Side-chain choices in a nanobody against a ribonuclease P protein

The target is the ribonuclease P protein component of a Planctomycetota bacterium: MHEYVADNKLRKEEKLLTRAQFDVVFKGGRSAGNKRLVVHCIENQLGHPRLGLVVSTRFGNAVERNRFKRRIREVFRTHKSDIGSHDVVVLPSKRPESRTSTFDELGESLMKLIQKLASSDVQPT

The starting nanobody is: QVQLVESGGGLVQAGGSLRLSCAASGFTVSNHLVYWYRQAPGKEREWVAAIYYFGGGTEYADSVKGRFTISRDNAKNTVYLQMNSLKPEDTAVYYCYVYLGSDYWGQGTQVTVSA

The site centres on the target's strand from Arg30 to Asn34, neighbouring strands, Phe26 in a helix, and a loop bearing Lys94 and Arg95. Nanobody numbering is sequential, and every substitution is in the nanobody. Nothing here is measured: structures and outcomes alike are predictions. Each candidate is compared with its parent sequence, the best design up to that point.

Would one expect His32→Gln with Tyr35→Thr to bind less well than the starting sequence? No, better binding is predicted. In CDR1, Gln32 keeps histidine's hydrogen bonds to target Ser31 and the Gly29 backbone, while giving up packing against Arg30. Neither residue at 35 makes steady contact. Elsewhere, nanobody Tyr53, Phe54 and Tyr97 gain contacts with target Lys116, Pro124 and Lys94, respectively. The benefit may be indirect, and both substitutions enter the parent sequence.

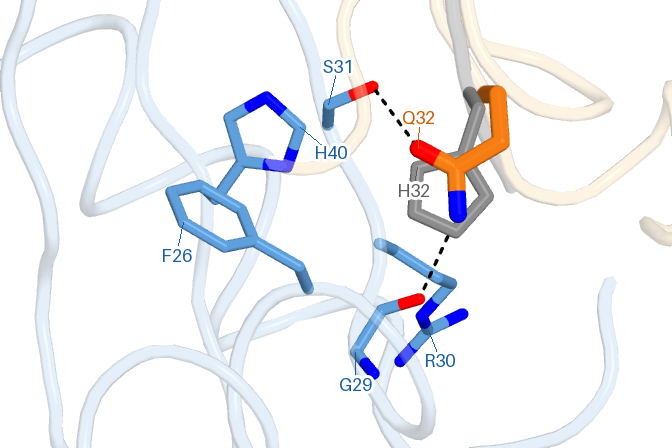
His32→Gln near target Gly29, Arg30 and Ser31, with the old side chain gray, the new one orange and target residues blue. Here and below, any dashes link polar atoms that lie close in one sampled model; the text goes by what most predictions agree on, which may be fewer bonds.

What is the verdict on Tyr99→Gly with Gly101→Arg? Very unfavorable: much weaker binding is predicted, with no reliable pose. In CDR3, Tyr99 covers target Phe26 and Leu91 and hydrogen-bonds to His40 through backbone, while Gly101 grazes Phe26. Removing the ring probably exposes a hydrophobic patch, and arginine adds bulk and charge beside it.

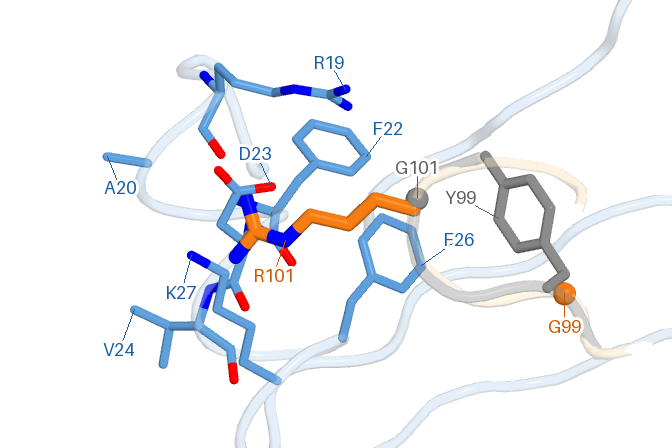
Tyr99→Gly and Gly101→Arg laid onto the parent pose, near target Arg19 and Phe26.

Should Phe54→Leu with Asp103→Asn be considered a gain in binding? No, a large loss is predicted. Leu54, in CDR2, still rests on target Pro124, but neutral Asn103, in CDR3, cannot keep aspartate's salt bridge to target Lys94. The pose shifts, and nanobody Tyr53 leaves target Lys116. The missing charge is a plausible cause.

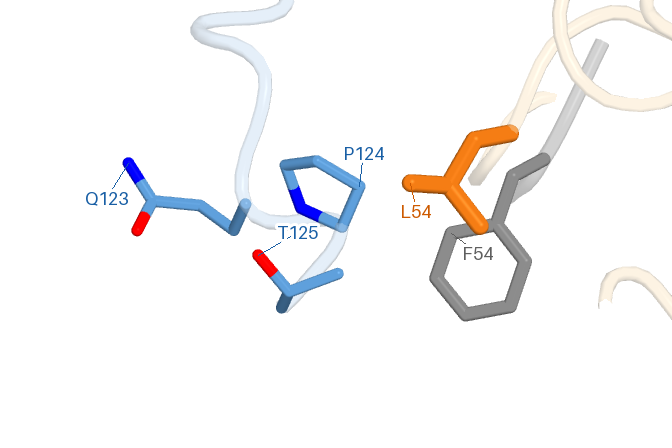
Phe54→Leu beside target Gln123, Pro124 and Thr125.

Would one expect Ser102→Asn with Asp103→Asn to weaken binding? Yes, far weaker binding is expected, and no dependable pose emerges. Ser102 has no steady contact to lose, so suspicion falls again on the salt bridge to target Lys94, although Asn102 could also disturb the loop.

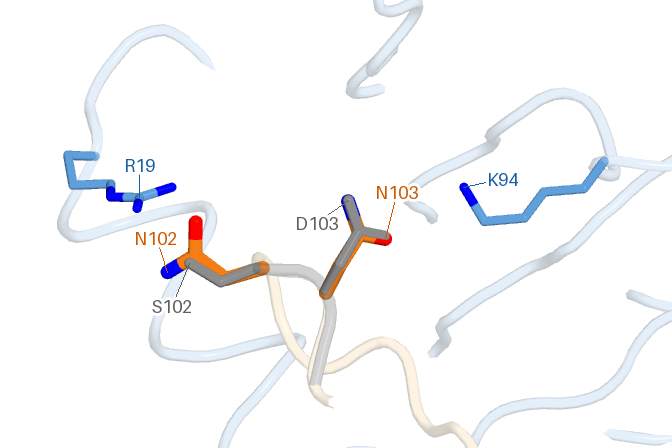
Ser102→Asn and Asp103→Asn laid onto the parent pose, with target Arg19 and Lys94.

How does Asn31→Tyr with Phe54→Arg fare? Favorably: stronger binding is predicted. Like asparagine, Tyr31 lies against target Arg30 and pairs backbones with Ser31. Arg54 gives up the packing on target Pro124 and only brushes Ser120. Nanobody Tyr53 trades its Lys116 contacts for a backbone hydrogen bond with target Ser31, which may secure the strand edge. Both substitutions are carried forward.

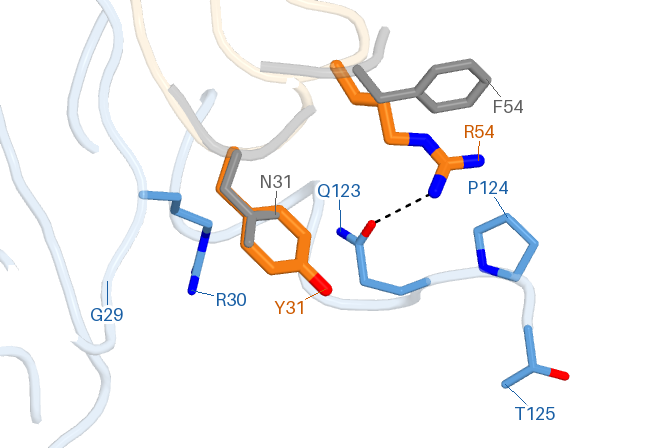
Asn31→Tyr and Phe54→Arg with target Gly29, Arg30 and Pro124.

Does Tyr52→Ser count as a gain? Yes, it is predicted to gain binding. Serine keeps this CDR2 position's contact with target Ala32 and its hydrogen bond to the Gly33 backbone. Nanobody Leu33 takes over the packing on Gly33, and Glu59 settles against target Asn34. A small hydroxyl side chain seems to let its neighbours approach the strand. Ser52 joins the parent sequence.

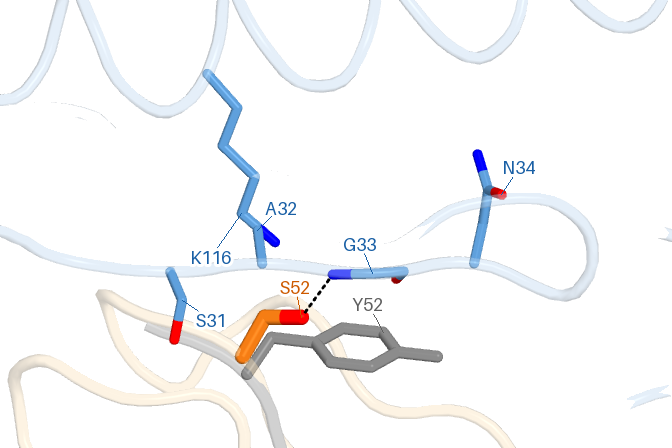
Tyr52→Ser beside target Ala32, Gly33 and Asn34.

Would one expect Tyr31→Val with Tyr99→Trp to fall short of the parent sequence? Yes, weaker binding is predicted. Val31 preserves tyrosine's contacts, and Trp99 adds packing on target His40 and Val54 to that on Phe26 and Leu91. The contacts do not explain the loss; touching more of the target need not mean fitting it better.

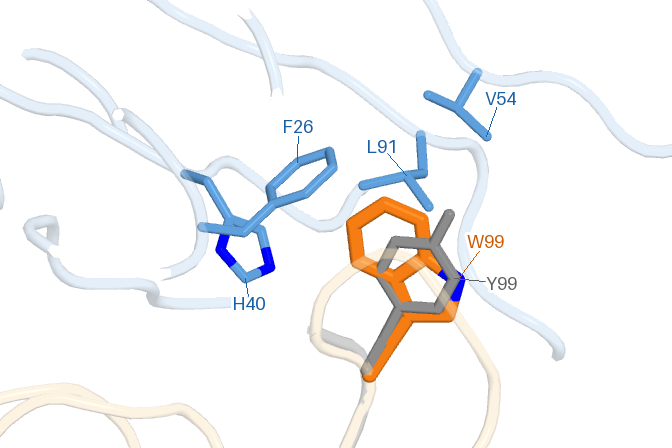
Tyr99→Trp among target Phe26, His40, Val54 and Leu91.

What is the verdict on Tyr31→Asn with Arg54→Phe? Indifferent: no real change in binding is predicted, and the parent stays. Asn31 holds the same contacts, while Phe54 replaces glancing touches with packing on target Ala32, Leu113 and Lys116. This reverses an earlier favorable pair, so its advantage appears to depend on context, perhaps on residue 52.

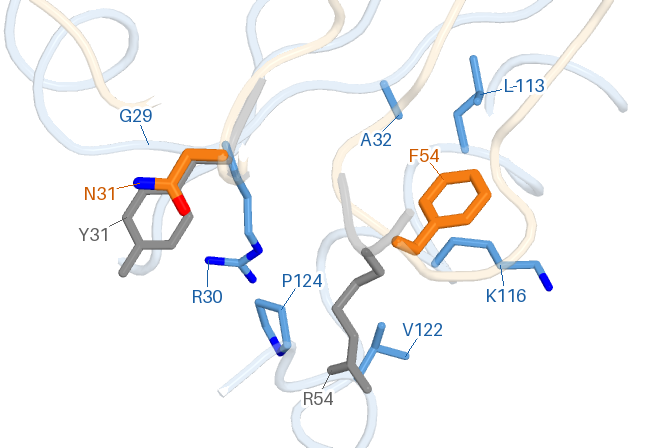
Tyr31→Asn and Arg54→Phe with target Arg30, Ala32, Leu113 and Lys116.

Should Ser52→Tyr with Glu59→Gln be considered a gain? No, it is predicted to lose binding. Tyr52 reaches target Lys116 but drops the hydrogen bond to Gly33. Gln59, also in CDR2, picks up that bond, yet leaves target Asn34 and reduces the Arg95 salt bridge to a hydrogen bond. New bonds from nanobody Arg54 to target Ser119 and Asp121 apparently cannot offset the added bulk or lost charge.

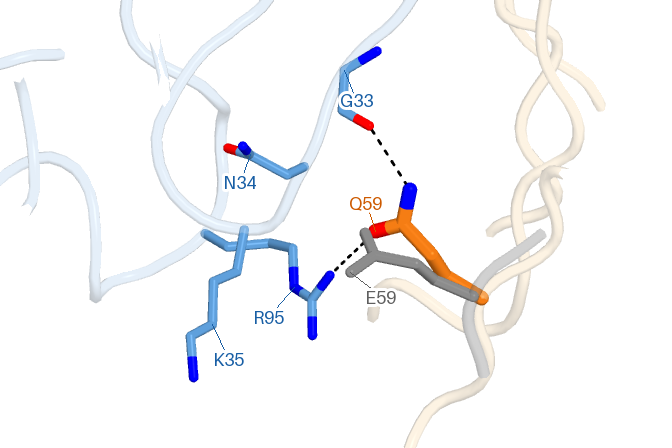
Glu59→Gln near target Gly33, Asn34 and Arg95.

Would one expect Tyr97→Arg with Tyr99→Gln to bind less well? Yes, much weaker binding is expected, without a trustworthy pose. In the parent, CDR3's Tyr97 lies against target Lys94, where arginine would bring like charges together. Glutamine offers target Phe26 and Leu91 a polar amide in place of a ring. Either could be responsible.

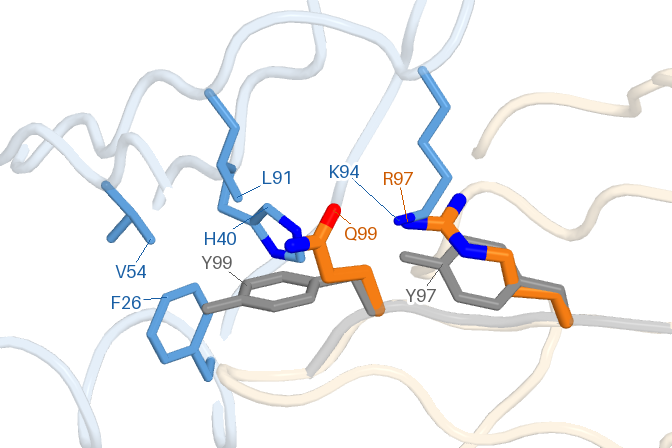
Tyr97→Arg and Tyr99→Gln laid onto the parent pose, with target Phe26, Leu91 and Lys94.

How does Leu33→Ser with Asp103→Tyr fare? Very unfavorably: predicted binding falls sharply. In CDR1, Ser33 adds a backbone bond with target Ser31 but lacks leucine's reach to Gly33 and Val38. Tyr103 packs against target Ser56 and Lys94 without a charge pair, and nanobody Glu59 loses its bridge to target Arg95. A few new contacts elsewhere seem a poor exchange for hydrophobic packing and both salt bridges.

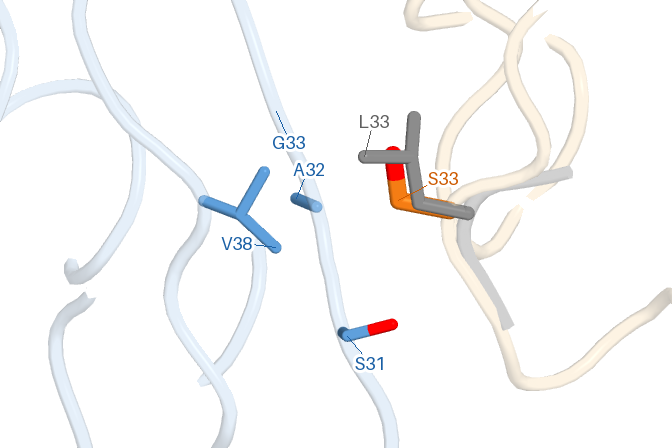
Leu33→Ser beside target Ser31, Ala32, Gly33 and Val38.

Is Ser30→Asp a gain? No, it is predicted to be neutral and is not kept. Neither side chain at this CDR1 position steadily touches the target, so the new charge presumably has no partner.

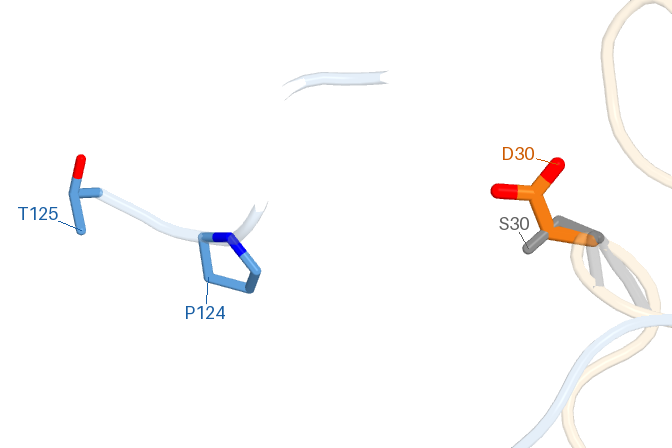
Ser30→Asp with target Pro124 and Thr125.

Would one anticipate a loss from Gly101→Asp? Yes, weaker binding is predicted. Glycine merely grazes target Phe26, whereas aspartate forms a salt bridge with target Arg19. That contact does not explain the result; the loop may need glycine's flexibility or small size.

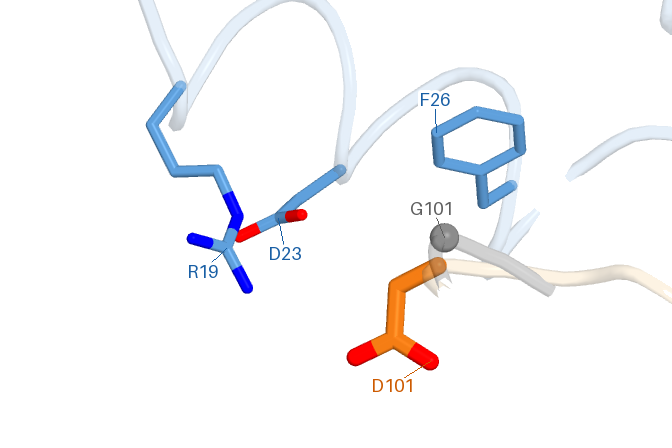
Gly101→Asp near target Arg19, Asp23 and Phe26.

What is the verdict on Ser52→Gln with Asp103→Tyr? Unfavorable: weaker binding is predicted. Gln52 keeps serine's contacts and also packs on target Gly33, but nanobody Glu59 comes away from target Asn34. Tyr103 touches target Lys94 without a salt bridge. Crowding at 52 and the missing charge may both contribute.

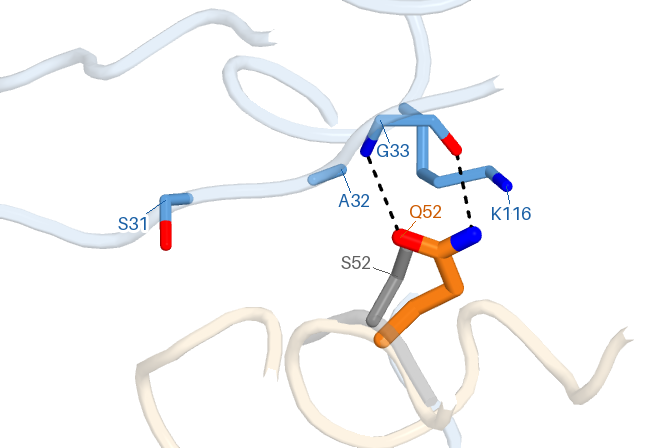
Ser52→Gln beside target Ser31, Ala32 and Gly33.

Should Leu33→Phe with Tyr99→Gly be considered a gain? No, a loss of binding is predicted. Phe33 reproduces leucine's contacts, and nanobody Asp103 gains a bridge to target Arg58. Gly99 keeps the backbone bond to target His40 but leaves Phe26 and Leu91 uncovered, the likelier cost. A pose survives here, so glycine at 99 does not always abolish it.

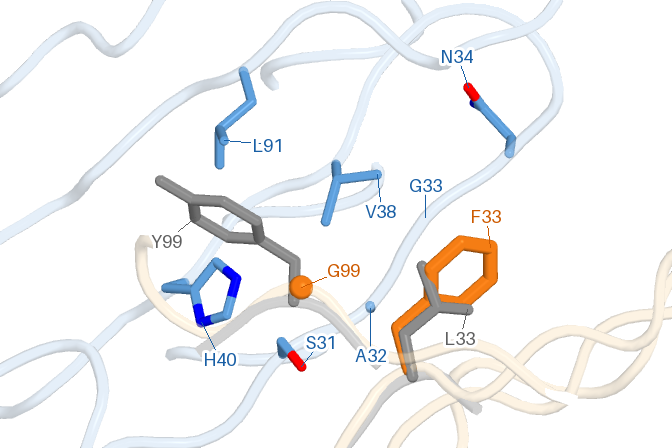
Leu33→Phe and Tyr99→Gly with target Ala32, Val38, His40 and Leu91.

Would one expect Tyr31→Gln with Tyr99→Leu to weaken binding? Yes, far weaker binding is expected. Gln31 keeps the backbone pairing but no longer lies on target Arg30. Leu99 reaches target Leu91, losing Phe26 and the His40 bond, and the pose shifts. Hydrophobicity alone may not replace tyrosine's shape, though position 31 could share the blame.

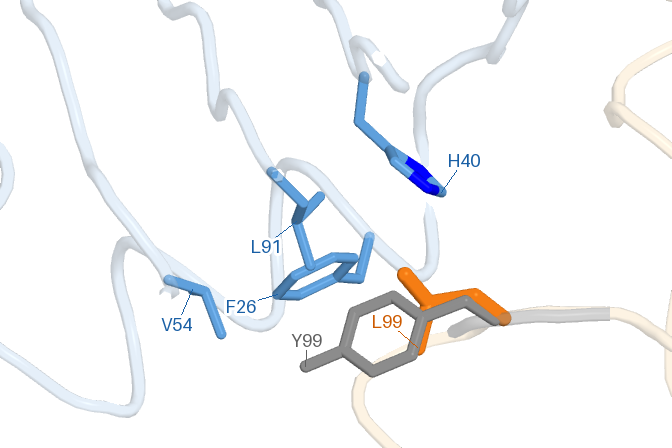
Tyr99→Leu among target Phe26, His40, Val54 and Leu91.

What is the verdict on Arg54→Gln? Indifferent: predicted binding is about the same, so arginine stays. It only brushes target Ser120 and Val122, and glutamine makes no steady contact, suggesting that its charge contributes little.

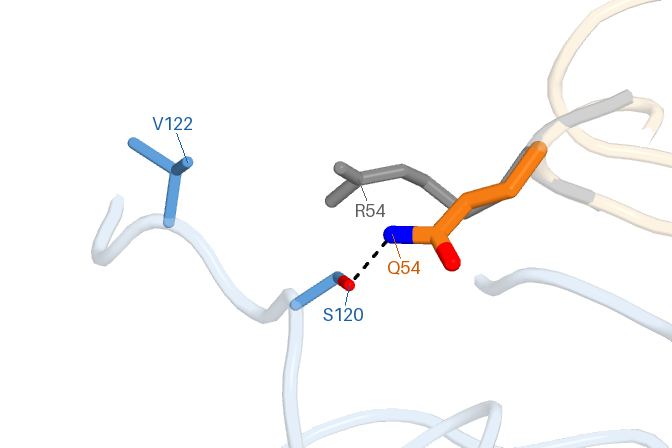
Arg54→Gln near target Ser120 and Val122.

The best design overall carries Asn31→Tyr, His32→Gln, Tyr35→Thr, Tyr52→Ser and Phe54→Arg. It has a confidently modelled interface and is predicted to bind far better than the start: QVQLVESGGGLVQAGGSLRLSCAASGFTVSYQLVTWYRQAPGKEREWVAAISYRGGGTEYADSVKGRFTISRDNAKNTVYLQMNSLKPEDTAVYYCYVYLGSDYWGQGTQVTVSA

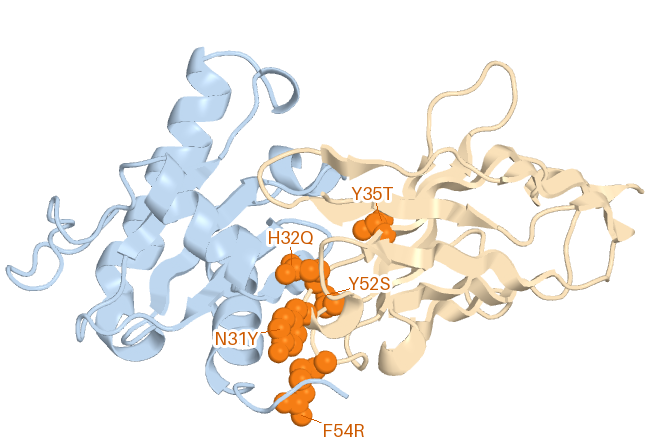
The final complex, with the target pale blue, the nanobody pale orange and side chains that differ from the start as orange spheres.

The predictions favor a binder that follows the target's Gly29 to Gly33 stretch closely. Nanobody residues 31, 33 and 53 supply backbone hydrogen bonds to target Ser31, polar Gln32 adds further bonds, and a hydrophobic residue at 33 covers target Val38. Small, polar Ser52 is preferred to tyrosine, the only improvement traced to a single substitution.

Around that core, the predictions favor Tyr99 over target Phe26 and Leu91, Tyr97 against Lys94, and acidic residues at 103 and 59 facing Lys94 and Arg95, although these positions are only ever varied alongside others. Positions 30 and 54 look tolerant. The predictions argue against bulk at 52, replacing Tyr99 or Gly101, shrinking Leu33, and neutralizing either acid, even when the replacement brings new contacts.